# Substitutions in a minibinder against a Cx9C domain protein

The surface this binder covers is largely helical, with aliphatic and aromatic side chains interspersed among charged and polar ones. It belongs to an IMS import disulfide relay-system CHCH-CHCH-like Cx9C domain-containing protein from Dimargaritaceae, and the sequence shown may be just one domain of it.

Target: MDGTLDEVTKHCGLQLRLYTDCIDTNKDTWQQTCLQQRQALTRCSETHVTLLKLVKEQCADVIKSYDQCVQTHSTNPEECVNALKALYDCTQRVAQDQPPKSVPPADS

Starting binder, 75 residues: KKKEILEMLIEELKKMPGLSDEDIDFFEEEVEEAEKKGESLDKLIAAAVIMLDGGPAFAKIILSFMREERRRRRR

Modelled complex:
């Protein structure tokens, strides 16, 4: 997996375990019973995965536009190709502007 | 089991508007590849959760990141 999703497992392992344990215990009702654990995992992921946080913040308008379009045109998603292109363009711009994570090696 | 959890999450993703059959097939392929390699499914569970909470646009974004990473793995 890319470094983006690796950060989730490094920093949000507790939230992930709590969510999966909740599902294992509540398989009949998990969508509602485990909603707090799901949201905690999502919040943790957005906190520690800078790219997701920045995209959500800087691309909010195109995210909203695409979401509204596909809900309106659920049977004809080609109506949303321009909104999707705008979404990808914004996401790529944010990804290219993100400074690299750097931690100096102790002896390199 | 984490595989069963992923299957449950994938069934919810199939209900989401804006995801194509190709998007779902791609995600399922990544799950199968991780299992064959004996890798943890934790990243994939986290990805599914982010997609479900984030909605269709975020799901497309997450899948785009995963496709780019697969391309880098395969040169």
């Amino acid at each position: 997996m890319d470094g983006t999703l690796d950060e989730v497992t490094k920093h949000c392992g507790l939230q992930l375990r709590l969510y999966t344990d909740c599902i294992d215990t509540n398989k009949d009702t998990w969508q509602q019973t485990c909603l707090q654990q799901r949201q905690a995992l999502t919040r943790c992921s957005e906190t520690h995965v800078t790219l997701l946080k920045l995209v959500k913040e800087q691309c909010a308008d195109v995210i909203k536009s695409y979401d509204q379009c596909v809900q309106t045109h659920s049977t004809n998603p080609e109506e949303c190709v321009n909104a999707l292109k705008a979404l990808y363009d914004c996401t790529q711009r944010v990804a290219q502007d993100q400074p690299p994570k750097s931690v100096p090696p102790a002896d390199s | 089991k984490k595989k069963e959890i992923l299957e449950m999450l994938i069934e919810e993703l199939k209900k989401m508007p804006g995801l194509s059959d190709e998007d779902i097939d791609f995600f399922e392929e990544e799950v199968e590849e991780a299992e064959k390699k004996g890798e943890s499914l934790d990243k994939l569970i986290a990805a599914a959760v982010i997609m479900l909470d984030g909605g269709p646009a975020f799901a497309k974004i997450i899948l785009s990141f995963m496709r780019e990473e697969r391309r880098r793995r395969r040169r």

All structures and binding effects here come from computer models, not measurements. Each variant is made from, and compared with, the working design, the best one so far. Substitutions are always in the binder.

## F65W

F65, in binder helix 4, rests against target L51 and T91. What verdict would you give F65W for predicted binding?

Neutral; predicted binding is flat, and the substitution is set aside. Tryptophan keeps target L51 and reaches T4, L52 and V55 but leaves T91, so the larger ring may simply trade contacts.

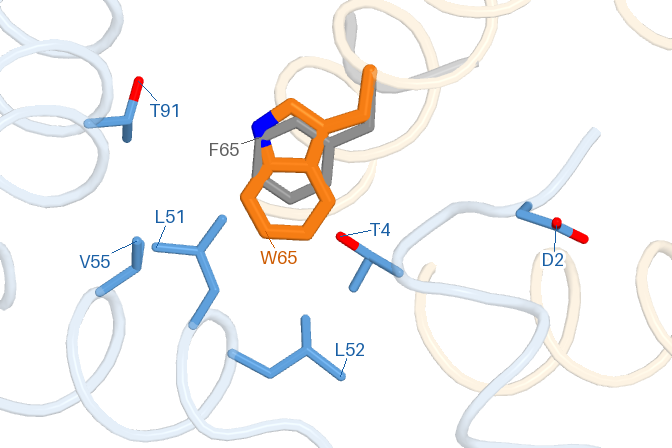
F65W near target T4, L51, L52, V55 and T91, with the old side chain gray, the new one orange and target residues blue. Throughout, dashed lines are the polar contacts of just the one model drawn; a bond that most other predictions lack is treated as absent in the text.

## E69P

E69, further along helix 4, touches target D2. What's the likely effect of E69P?

Likely no real change, and it is not kept. Proline still touches target D2, suggesting that this contact does not depend on glutamate.

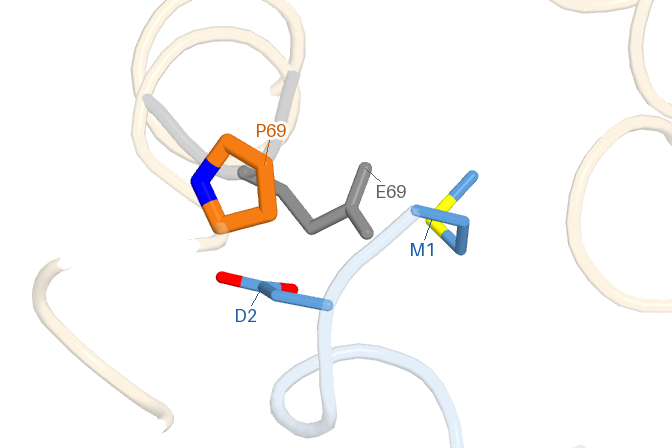
E69P beside target M1 and D2.

## K60Q and S64L

In helix 4, K60 lies against target Y66, L84 and Y88, while S64 grazes Y88. Is the K60Q/S64L variant predicted to be a stronger binder?

No, it is expected to bind about as well, and the working design stands. Glutamine hydrogen-bonds to target Y88, and leucine meets Y88 and T91. Why these additions bring no net gain is unclear.

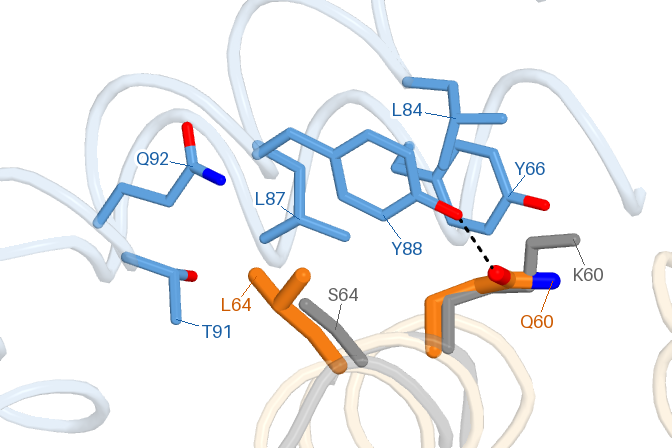
K60Q and S64L near target Y66, L84, Y88 and T91.

## V49A

Consider V49A in helix 3, where valine contacts target Y19, R38 and L41. Does it raise, lower or preserve predicted binding?

It raises it in the model, and V49A joins the working design. Alanine touches only target Y19, while binder L52 now reaches target R38 and other contacts shift. Valine may crowd this spot, with a methyl group letting the helix settle better.

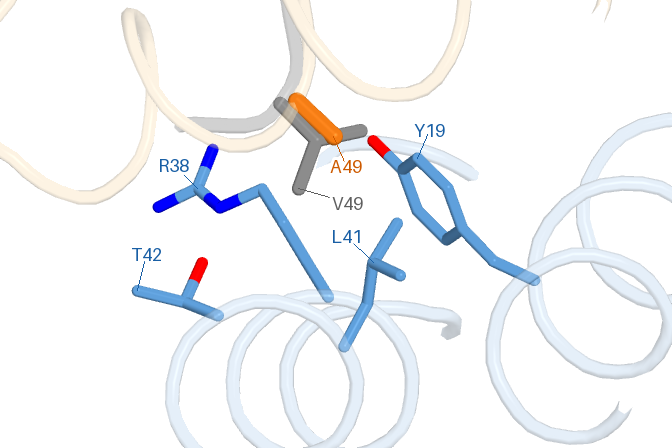
V49A among target Y19, R38, L41 and T42.

## G54L and F65W

G54, in helix 3, hardly reaches target D67, and F65 now lies against target L51, L52 and T91. Is predicted binding worse or better with G54L and F65W?

Better, by prediction, and both are carried forward. Leucine contacts target T42, and tryptophan covers T4, L51 and L52. Leucine adds nonpolar surface and suits a helix better than glycine. F65W alone was neutral earlier, which hints at G54L, but that substitution is never tested alone.

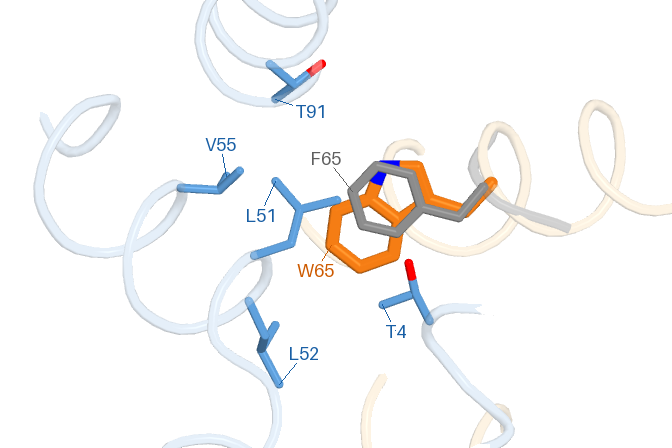
F65W against target T4, L51 and L52.

## A57K and K60R

A57, in helix 4, touches target I63, Y66 and L87, and its backbone hydrogen-bonds to D67. K60 meets target Y66, L84 and Y88. What verdict would you give A57K with K60R?

Strongly unfavourable; predicted binding falls sharply, and the pair is dropped. Lysine forms a salt bridge with target D67, but the backbone bond goes, and arginine retains only L84. Binder P17, G18 and P56 also lose contacts at target Y66 and V70, so the added bulk may push this region apart.

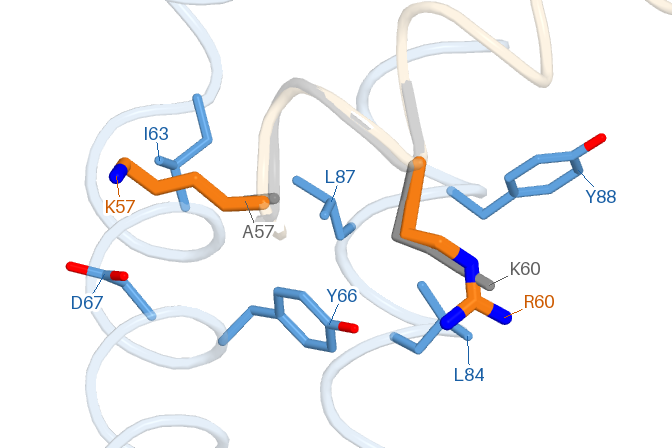
A57K and K60R near target I63, Y66, D67 and L84.

## D53H, A57G, F58M and K60Q

D53, in helix 3, makes a salt bridge with target R38, touches Q39 and hydrogen-bonds to T42. In helix 4, A57 and K60 sit by target Y66, and F58 covers L52, V55, K56 and I63. What's the likely effect of D53H, A57G, F58M and K60Q together?

Likely a gain in binding, and all four enter the working design. Histidine hydrogen-bonds to target R38, glycine keeps the backbone bond to D67, methionine holds V55 and I63, and glutamine hydrogen-bonds to Y88. Smaller or more flexible side chains may ease the fit of helix 4, though no single substitution can take the credit.

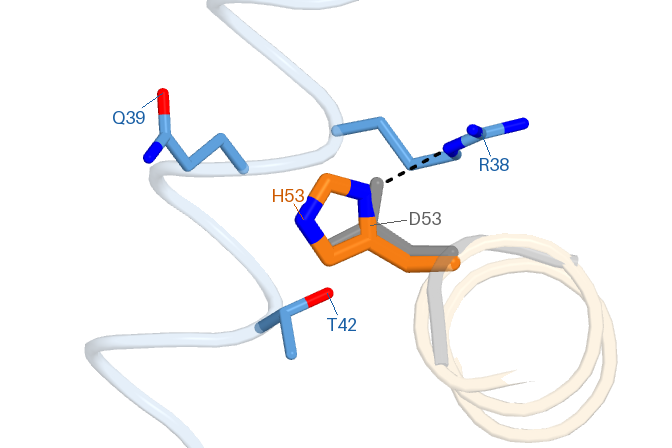
D53H beside target R38, Q39 and T42.

## K1S and S64L

K1, at the binder's N-terminus, touches target D24, and S64 skims target Y88. Is the K1S/S64L variant predicted to bind more strongly?

No, it is modelled as about equal, so neither substitution is retained. Serine only brushes target D24, and leucine again meets Y88 and T91. Filling this space seems to offer little.

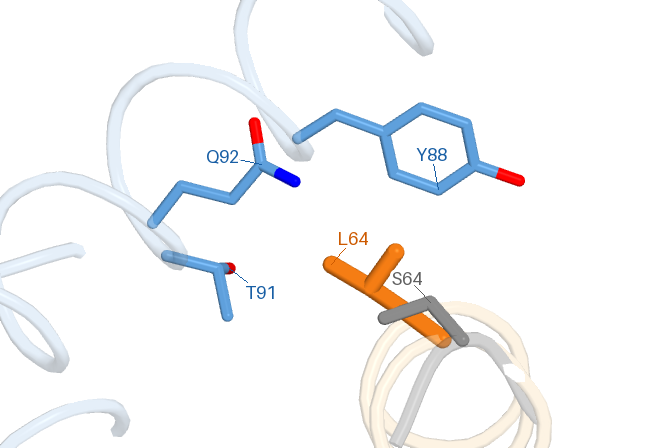
S64L near target Y88, T91 and Q92.

## M8I and G57P

Consider M8I and G57P. M8, in helix 1, contacts target I23, K27 and W30, and the G57 backbone bonds to target D67. Does the pair raise, lower or preserve predicted binding?

It lowers predicted binding and is discarded. Isoleucine keeps methionine's partners. Proline touches target I63, Y66 and D67 but has no backbone NH to donate, and the hydrogen bond disappears. That loss is a plausible cause, though M8I may contribute.

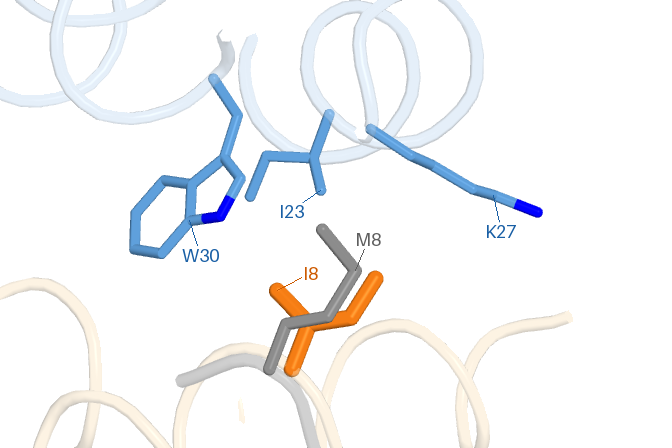
M8I against target I23, K27 and W30.

## M58S

M58 nestles against target V55 and I63. Is predicted binding worse or better with M58S?

Worse in the model, so methionine stays. Serine scarcely reaches target I63 and loses V55. A short polar side chain probably leaves uncovered a hydrophobic patch that both methionine and phenylalanine can reach.

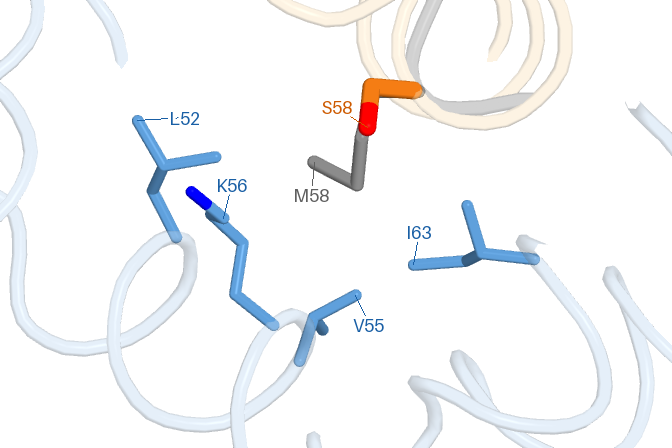
M58S near target V55 and I63.

## K1L, E4N, H53Y and I61L

K1 touches target D24, and E4, in helix 1, forms a salt bridge with K27. H53 hydrogen-bonds to target R38, while I61, in helix 4, contacts V55, I63 and L87. What verdict would you give K1L, E4N, H53Y and I61L combined?

Strongly unfavourable; expected binding drops a long way, and none is kept. Binder L1 and N4 make no lasting target contact. Tyrosine hydrogen-bonds to target Q39 instead of R38, and binder L61 shifts from target V55 and I63 toward Y88 and T91. Any of these changes could share the blame.

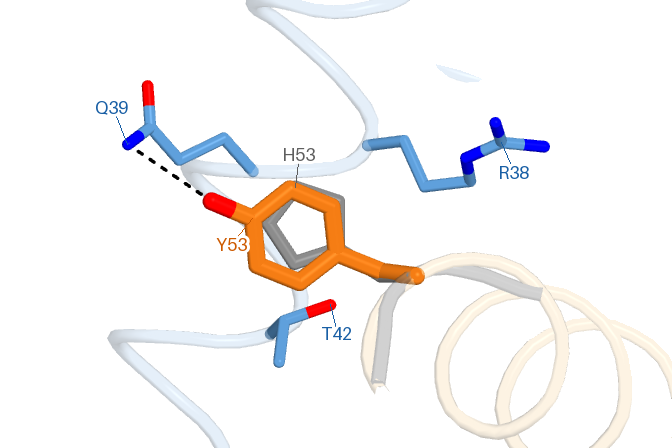
H53Y beside target R38, Q39 and T42.

## M8K, A49V, L52I and W65L

M8 touches target I23, K27 and W30. In helix 3, A49 meets target Y19 and L52 meets R38, while W65 in helix 4 spans target M1, T4, L51 and L52. What's the likely effect of M8K, A49V, L52I and W65L?

Likely a large loss in binding, and the working design is unchanged. Lysine loses target K27, perhaps through like-charge repulsion, isoleucine hardly reaches R38, and leucine keeps only L51. Valine regains target R38 and L41, but this reverses an earlier predicted gain and may restore the crowding.

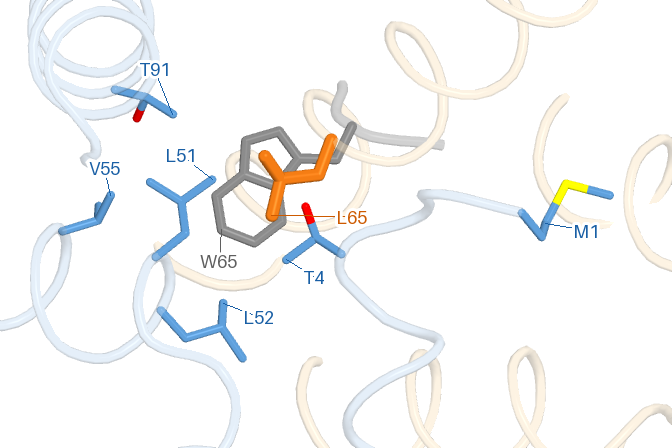
W65L near target M1, T4, L51 and L52.

## D42R, I45L, P56L and I61K

In helix 3, D42 and I45 contact target L16, with I45 also on T20. In helix 4, P56 meets target Y66 and V70, and I61 meets V55, I63 and L87. Is the D42R/I45L/P56L/I61K variant a stronger predicted binder?

No, it is predicted to be far weaker and is dropped. The model finds no reliable placement for it, so new contacts cannot be read. Putting lysine's charge into a hydrophobic patch is one suspect, on chemical grounds only.

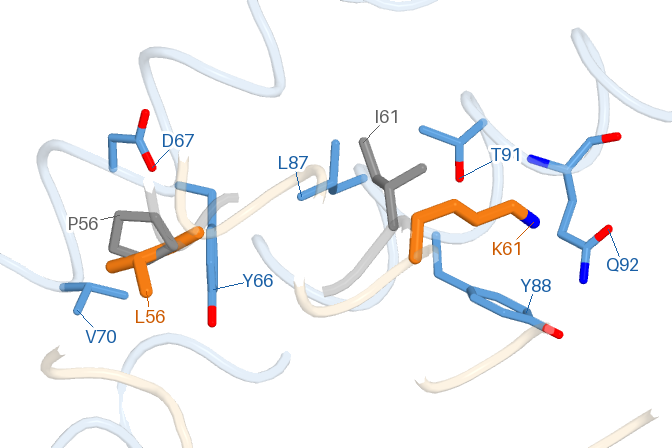
I61K and P56L with target Y66, V70, L87 and Y88.

## A46N and R72K

Consider A46N and R72K. A46, in helix 3, lightly brushes target V8, L16 and L41, and R72, in helix 4, rests on target D2 in a salt bridge. Does the pair raise, lower or preserve predicted binding?

It lowers it in the model, and neither is adopted. Asparagine presses against target V8 and L41 and hydrogen-bonds to S45, while lysine keeps the salt bridge but loses the packing. One hydrogen bond may not repay placing an amide among nonpolar groups.

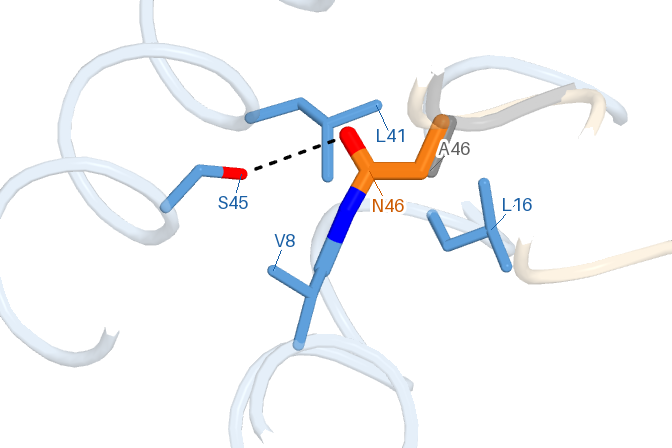
A46N among target V8, L16, L41 and S45.

## K1S and E4T

K1 lies against target D24, and E4 pairs with target K27. Is predicted binding worse or better with K1S and E4T?

Better, as computed, and both join the working design. Serine hydrogen-bonds to target D24, while threonine has no persistent contact. The lost salt bridge appears dispensable, perhaps because it is exposed to water. K1S brought no gain alongside S64L, so the benefit may depend on E4T or on the pairing.

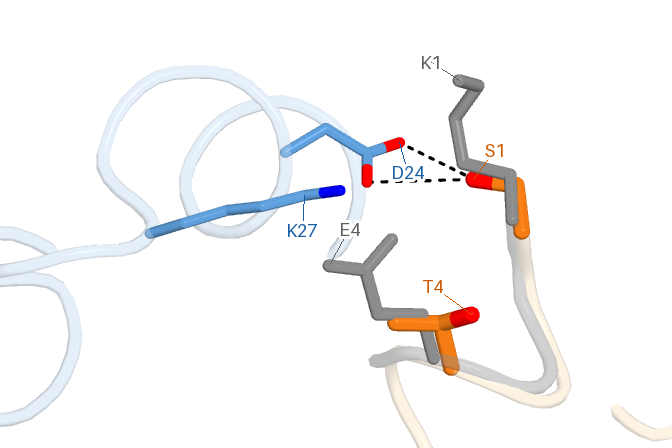
K1S and E4T near target D24 and K27.

## L52S and I61L

Binder L52 rests on target R38, and I61 on target V55, I63, L87 and T91. What verdict would you give L52S with I61L?

Unfavourable; predicted binding goes down, and the pair is left behind. Serine nearly loses target R38, whereas leucine keeps all of isoleucine's partners. Lost packing along the arginine is the more visible explanation, although leucine's different shape could also matter.

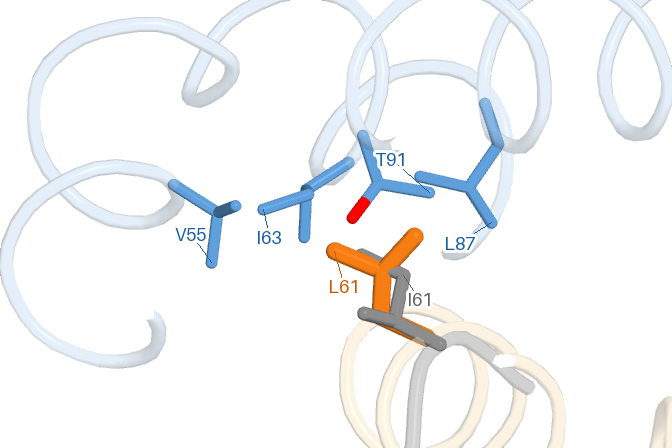
I61L among target V55, I63, L87 and T91.

## P56Y

P56 sits against target Y66 and V70. What's the likely effect of P56Y?

Likely a loss in binding, so proline remains. Tyrosine additionally reaches target D67 and Q71, but the backbone hydrogen bond from binder G18 to target Y66 disappears. The large ring may displace that loop, and proline's rigidity may also help shape the start of helix 4.

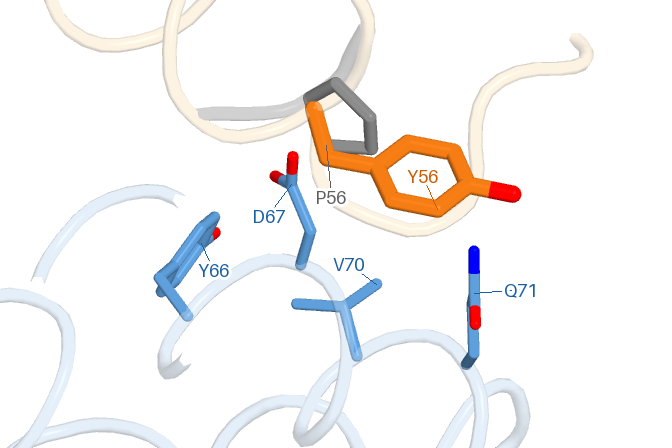
P56Y near target Y66, D67, V70 and Q71.

## The final design

The best design overall carries K1S, E4T, V49A, D53H, G54L, A57G, F58M, K60Q and F65W. It is predicted to bind far better than the start, with a confidently modelled interface.

Final binder: SKKTILEMLIEELKKMPGLSDEDIDFFEEEVEEAEKKGESLDKLIAAAAIMLHLGPGMAQIILSWMREERRRRRR

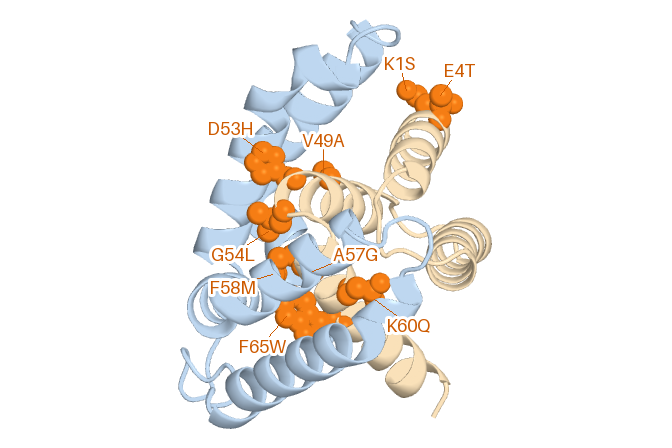
The whole final complex, with the target pale blue, the binder pale orange and side chains that differ from the start as orange spheres.

## What this target wants

The predictions favour hydrophobic coverage with a close fit. Binder M58, I61 and W65 cover the patch running through target L51, V55, I63 and L87. Binder I5, M8 and L9 cover the region of target I23 and W30, and binder L52 lies along target R38.

They also favour compact residues where space seems tight: alanine at binder position 49, proline at 56, and glycine at 57, whose backbone bonds to target D67. Binder S1, H53 and Q60 supply hydrogen bonds to target D24, R38 and Y88, and L54 adds nonpolar contact, although each arrived with other substitutions.

The clearest things to avoid, each tested alone, are valine at binder position 49, tyrosine at 56 and serine at 58. Combined variants also caution against lysine or proline at 57, asparagine at 46, serine at 52 and a charge at 61. In these models, an extra contact or salt bridge is no guarantee of stronger binding.